Varying a nanobody against an Actinomycetes monooxygenase

The surface of interest on this Actinomycetes monooxygenase is built mainly from helices and strands, and it mixes nonpolar side chains with charged and polar ones. The binder designed to cover it is a 119-residue nanobody. All structures and binding effects described here, however plausible, are computed rather than measured.

Target sequence: MSVEDTPDASEITFVNRFTVHAEPEEFERVFADTAAFMTRQPGFVQHTLVRHAVKPDSYVNIARWRSEADLQLAVRQPEFQAHAAVLRTVSTSEPNVYRPVQERVSGGDGPGGR

Starting nanobody: QVQLVETGGGLVQPGGSLRLSCAASGFTFSSSEMGWARQVPGKGLEWVSRILFYAFIYYQDSVKGRFTISRDNAKSTVYLQMNSLKPEDTAVYYCAKLKSYDDMENALWGQGTQVTVSS

The two are predicted to dock like this:
């Protein structure tokens, strides 16, 4: 059974680059509180917070949402705005919205695997 | 065609308030980062504030606590509420649509509105 795809239901990738001004552990704690809220929101798919391999104050959050509308509803909530305000005390950010155009995953194990 | 039309500028005394509006058309407003920049006499163009969605907001340090950016996606309008205005806030204020974060060179601009703060 297929789900009908509409123009407004297209998945988006939200990418937010952070420059951290506090200890990394403090930023990661503050971010985790925000992420706990976001993961419960309708339309959230997944996210990964990554740290730059060399620059200890540079992080990127990469998040997938089922639609831009779902993300907009989540960020309108006062609880999100409170989390965003706390994040701004420990970092500055560069948010952007992208649409996926190509995606690849590696194959699974074949029958010969143990 | 992208259009950005600013209104709300004018002459105001120090300590006063103004609200700028920017009516937008010709693009998907709700997914676009919008902003306000200003050109102070004798200086280059500088960002005042930017907003993506309702929550991802930048303010330059000199306006934090005095200026508030907001947007109404249903009206395709971005606002700048300016309180506690100072003479150094005198500038032409431009509405902007950004193509990527902090990219002033590739932003699309309105015509500007003059704000003058003087006794």
């Amino acid at each position: 059974m297929s789900v009908e795809d509409t123009p407004d239901a297209s998945e988006i990738t939200f990418v937010n680059r952070f420059t951290v001004h506090a200890e990394p552990e403090e930023f990661e704690r503050v971010f985790a509180d925000t992420a706990a809220f976001m993961t419960r929101q309708p339309g959230f798919v997944q996210h990964t917070l990554v740290r730059h391999a060399v620059k200890p104050d540079s992080y990127v959050n990469i998040a997938r949402w089922r639609s831009e509308a779902d993300l907009q509803l989540a960020v309108r909530q006062p609880e999100f705005q409170a989390h965003a305000a706390v994040l701004r005390t420990v970092s500055t950010s560069e948010p952007n919205v992208y649409r996926p155009v190509q995606e690849r995953v590696s194959g699974g194990d074949g029958p010969g695997g143990r | 065609q992208v259009q950005l039309v600013e209104t709300g500028g004018g002459l105001v005394q120090p300590g006063g308030s103004l609200r700028l509006s920017c009516a937008a058309s010709g693009f998907t407003f709700s997914s676009s980062e919008m902003g306000w920049a200003r050109q102070v006499p004798g200086k280059g163009l500088e960002w005042v504030s930017r907003i993506l969605f309702y929550a991802f907001i930048y303010y330059q340090d000199s306006v934090k606590g005095r200026f508030t950016i907001s947007r109404d996606n249903a009206k395709s309008t971005v606002y700048l509420q300016m309180n506690s205005l100072k003479p150094e806030d005198t500038a032409v204020y431009y509405c902007a649509k950004l193509k990527s974060y902090d990219d002033m060179e590739n932003a699309l601009w309105g015509q500007g509105t003059q704000v003058t703060v003087s006794s």

Numbering runs sequentially along each chain and follows no antibody scheme. Each round makes substitutions in the nanobody and compares the variant with the parent sequence, the best design so far.

Round 1 tries F53H in CDR2. The starting design has no reliable placement on the target, so F53 has no assignable partners. As a result of F53H, predicted affinity is lost. The variant cannot be placed either, leaving no contacts to explain the loss.

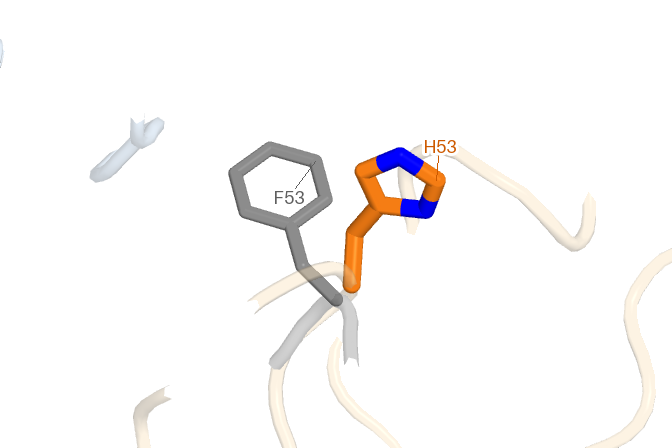
F53H with the old binder overlaid on the new pose and no target residue near enough to draw; close-ups show old side chains gray, new ones orange and target residues blue. The close-ups each come from a single predicted structure, whose polar contacts are dashed; a bond that most other predictions lack is treated as absent in the text.

Round 2 applies E33I+F53M+Y101H, one substitution per CDR, to the same unplaced parent. Once these are in the sequence, affinity is expected to be higher, and all three are carried forward. A defined pose appears: M53 lies against the target's helical E68, L71, Q72 and V75, while I33 grazes target P95 and N96. H101 rests on target E94 and P95 and makes a backbone hydrogen bond to N96. No single substitution can take the credit.

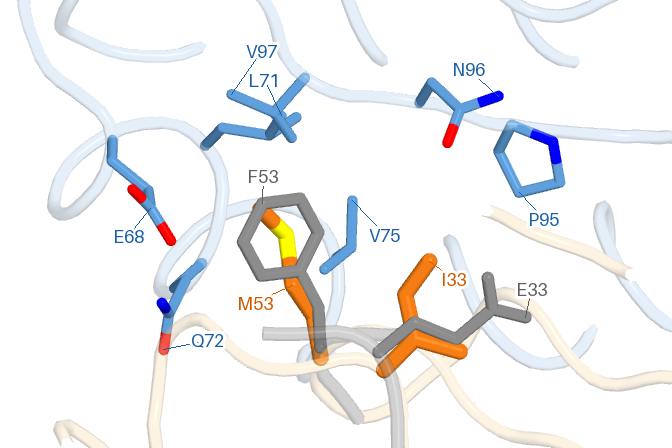
F53M and E33I with target E68, L71, Q72, V75, P95, N96 and V97.

Round 3 tests A55S in CDR2, where alanine sits against target V75 and F80. The predicted binding call is a large loss. The variant has no dependable pose, perhaps because a hydroxyl is costly to bury beside these nonpolar side chains.

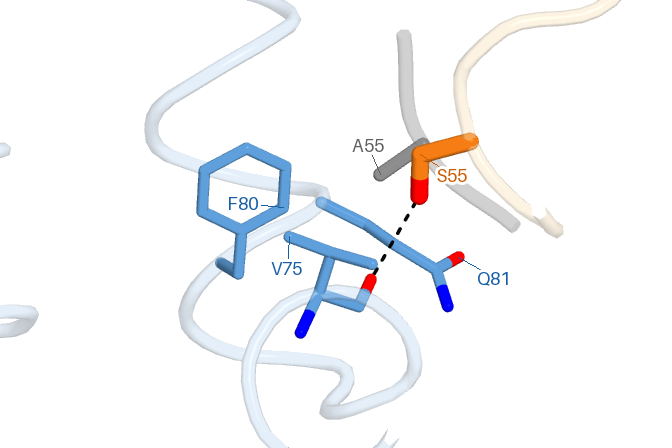
A55S with target V75, F80 and Q81.

Round 4 makes H101W, replacing the CDR3 histidine that rests on target E94 and P95. Of parent and variant, the better predicted binder is the variant, which becomes the parent sequence. W101 keeps that packing and the backbone bond to target N96, and adds a hydrogen bond to the backbone of target S93. The indole probably suits this strand by offering both a broad face and a well-placed NH donor.

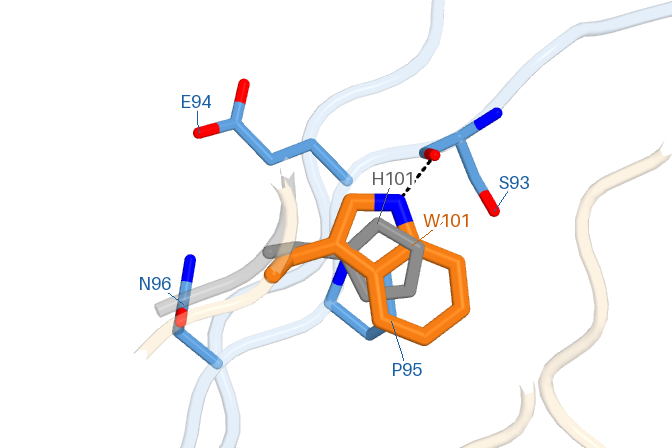
H101W with target S93, E94, P95 and N96.

Round 5 tries S30M in CDR1, where the serine's backbone hydrogen-bonds to target Q72. Computed binding is essentially unaltered, and the parent stays. M30 keeps the bond and also leans on Q72, but the extra contact seems to add little.

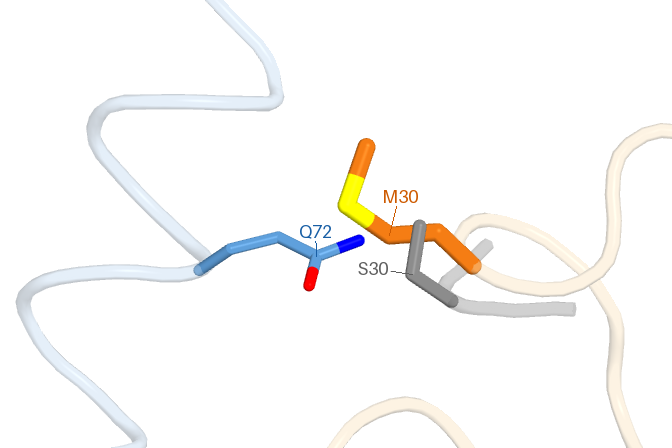
S30M with target Q72.

Round 6 combines S31G+L52V+F56S. S31 brushes target E68 and Q72, L52 meets P95, and F56 nestles among F14, V75, F80 and P95. As a result of these substitutions, much predicted affinity is lost. No reliable pose remains. Removing the ring from that hydrophobic cluster is a likely cause, though it is not tested alone.

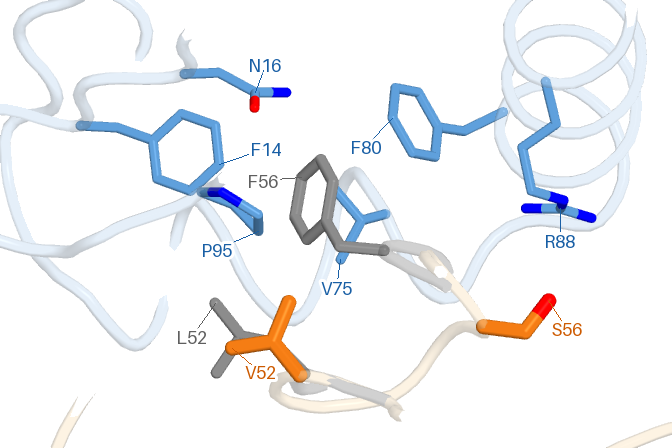
F56S and L52V overlaid on the parent's pose, with target F14, V75, F80 and P95.

Round 7 introduces S30W+S31K+I57D. S30 bonds to target Q72, S31 lightly contacts E68 and Q72, and I57 lies along R88. With these in the sequence, affinity is expected to be far lower. The variant cannot be placed with confidence. Aspartate might in principle pair with arginine, but lost packing or added bulk in CDR1 may outweigh any attraction.

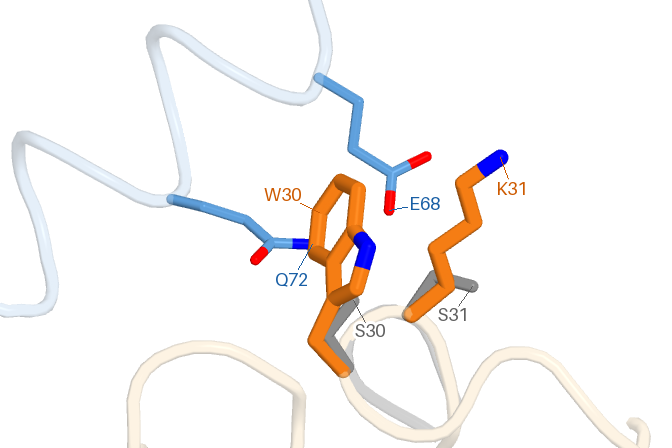
S30W and S31K overlaid on the parent's pose, with target E68 and Q72.

Round 8 tests F56L+I57P+W101Y, at residues touching the target's hydrophobic cluster, R88 and the S93 to N96 strand, respectively. The computed call is a large loss of binding. The pose becomes uncertain. Leucine fills less space, proline restricts the backbone and tyrosine lacks the indole NH, so any of them could contribute.

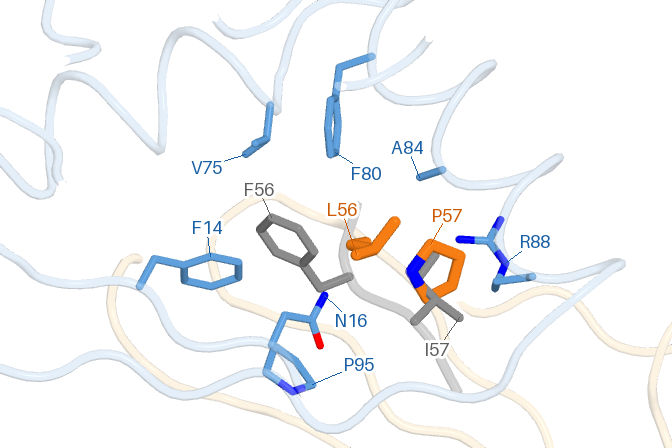
F56L and I57P overlaid on the parent's pose, with target F14, V75, F80, R88 and P95.

Round 9 makes M53F, returning the starting residue to a position where methionine contacts target E68, L71, Q72 and V75. Of the two sequences, the variant is the better modelled binder and becomes the parent. F53 retains the first three partners and exchanges V75 for target V97, while binder S31 gains a hydrogen bond to E68. The ring may span helix and strand better than methionine does.

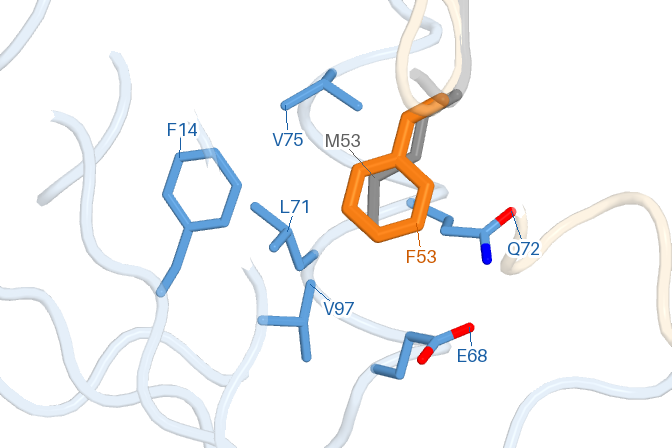
M53F with target F14, E68, L71, Q72, V75 and V97.

Round 10 tries F53L, replacing the ring that touches target E68, L71, Q72 and V97. Computed binding is much weaker. L53 reaches only L71 and Q72, and the hydrogen bonds from binder S31 to target E68 and from the binder's A55 backbone to target R88 disappear. Hydrophobicity alone appears insufficient here, with reach and shape also mattering.

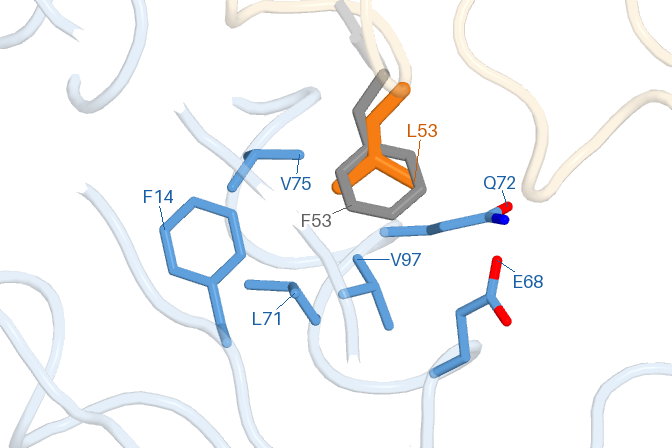
F53L with target F14, E68, L71, Q72, V75 and V97.

Round 11 combines S30R+A55D+I57W. S30 bonds to target Q72, A55 touches F80 and bonds to R88, and I57 also contacts R88. As a result of the three substitutions, predicted affinity falls sharply. No trustworthy pose emerges. A carboxylate beside target F80 is a plausible liability, although the two larger side chains may also interfere.

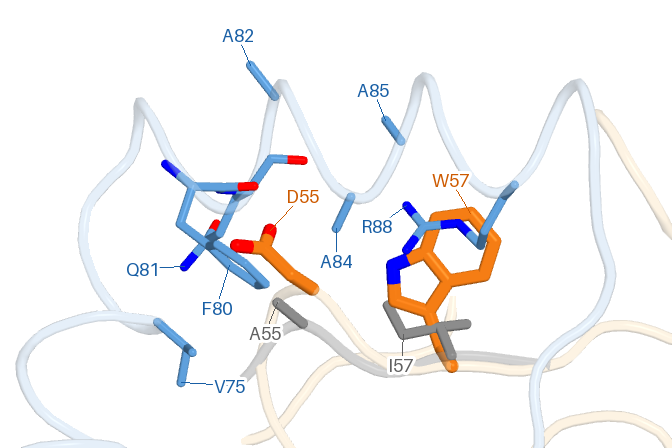
A55D and I57W overlaid on the parent's pose, with target V75, F80, A84 and R88.

Round 12 tests Y54E in CDR2, where tyrosine lies against target R76. Once it is in the sequence, affinity is expected to be about unchanged, so Y54 stays. E54 forms a salt bridge with R76, but the backbone bonds from binder S30 to target Q72 and from binder W101 to target N96 are lost. These effects may roughly cancel.

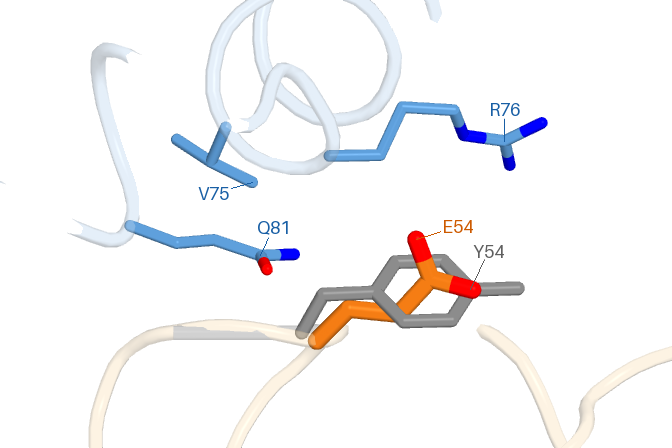
Y54E with target V75, R76 and Q81.

Round 13 applies S30D+Y54E+A55S, where S30 contacts target Q72, Y54 contacts R76, and A55 contacts F80 and R88. The predicted call is a loss. D30 has no lasting partner, and E54 touches R76 without a salt bridge. S55 keeps alanine's contacts, packs against target V75 and hydrogen-bonds to its backbone. Serine can therefore be accommodated in this model, and the loss cannot be assigned to one substitution.

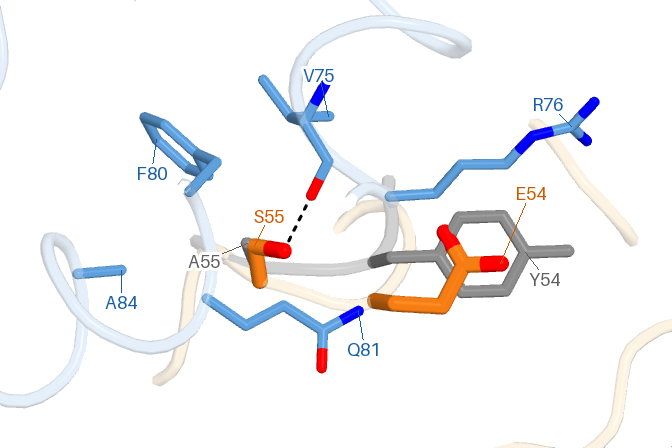
A55S and Y54E with target V75, R76, F80, Q81 and A84.

Round 14 makes F53S+Y54E+A55S, in a stretch contacting target E68, L71, Q72, R76, F80, R88 and V97. Between parent and variant, the parent is by far the better predicted binder. The variant has no settled placement, possibly in part because serine cannot fill the space F53 leaves.

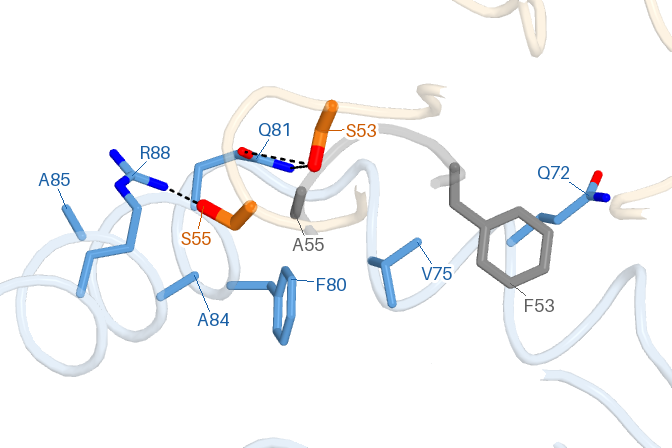
A55S and F53S with target Q72, V75, F80 and R88.

Round 15 tries G26R+S31H+F53L. G26 has no steady partner, S31 bonds to target E68, and F53 spans the helix and target V97. Computed binding is far weaker. R26 finds no steady partner either, while H31 packs against target E68 and hydrogen-bonds to it and to target R99. L53 misses V97, and binder W101 loses its backbone bond to target N96. The new contacts apparently cannot offset leucine, which is costly by itself in round 10.

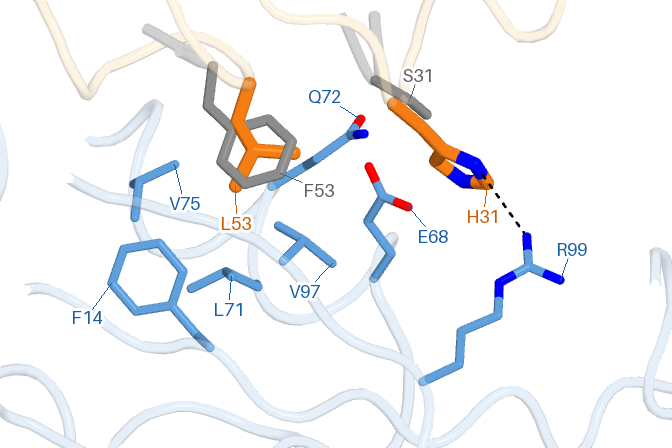
F53L and S31H with target E68, L71, Q72, V97 and R99.

Round 16 tests I57V, trimming a carbon from the side chain that lies along target R88. As a result, predicted affinity is lost. V57 still touches R88, but binder S31 loses its bond to target E68. Valine may cover the arginine's aliphatic stem less well, though the contacts do not explain the change at S31.

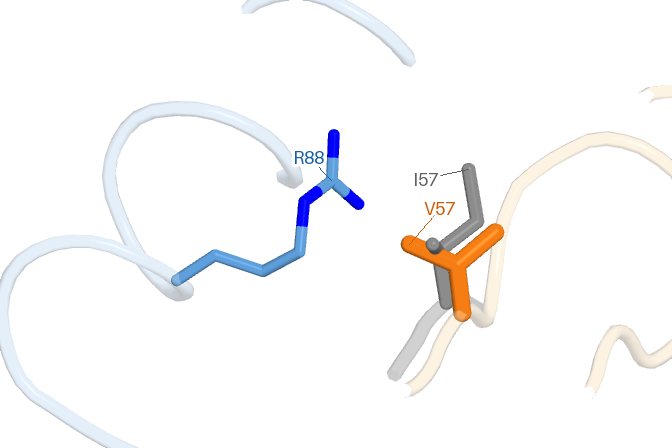
I57V with target R88.

Round 17 makes F29K at a CDR1 position with no persistent target contact. Once lysine is in the sequence, affinity is expected to be lower. K29 only skims target E4 and T6, and binder S30 loses its backbone bond to target Q72. Phenylalanine here often packs into a nanobody's own core, so it may be holding CDR1 in shape.

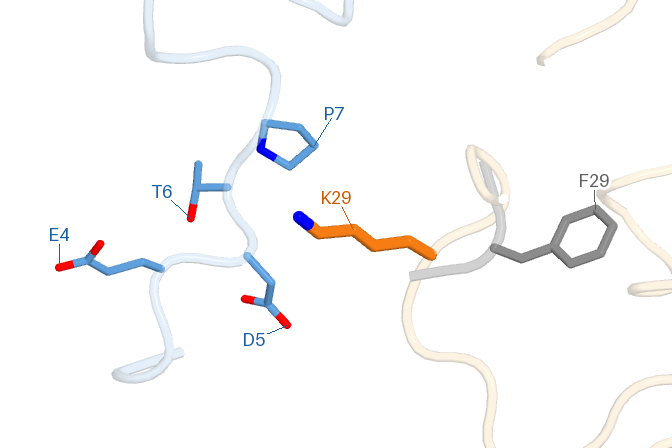
F29K with target E4, D5, T6 and P7.

The best design of the series is the round 9 variant, which differs from the start by E33I+Y101W. It is predicted to bind far better than the start, although its modelled interface carries only moderate confidence.

Final nanobody: QVQLVETGGGLVQPGGSLRLSCAASGFTFSSSIMGWARQVPGKGLEWVSRILFYAFIYYQDSVKGRFTISRDNAKSTVYLQMNSLKPEDTAVYYCAKLKSWDDMENALWGQGTQVTVSS

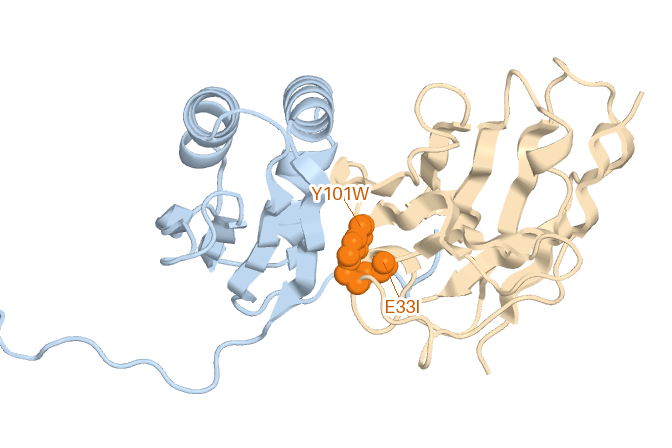
The whole final complex, with the target pale blue, the binder pale orange and side chains that differ from the start as orange spheres.

The predictions favor a binder that brings a largely hydrophobic CDR2 to this target. Position 53 does best with phenylalanine, reaching from the target's helix to V97. F56 occupies the cluster of target F14, V75, F80 and P95, with L52 also on P95, although neither is varied alone. Position 55 favors a small nonpolar alanine beside target F80, and position 57 favors isoleucine over valine against target R88. In CDR3, tryptophan at 101 supplies both packing and hydrogen bonding along the target's S93 to N96 strand.

At the edge, binder S30 and S31 hydrogen-bond to target Q72 and E68, and methionine at 30 or glutamate at 54 is tolerated without predicted benefit. The predictions argue against leucine or polar residues at 53, polar or charged residues at 55, lysine at 29, and combinations that shrink F56. They also show that a new hydrogen bond or salt bridge need not help when established contacts are lost alongside it.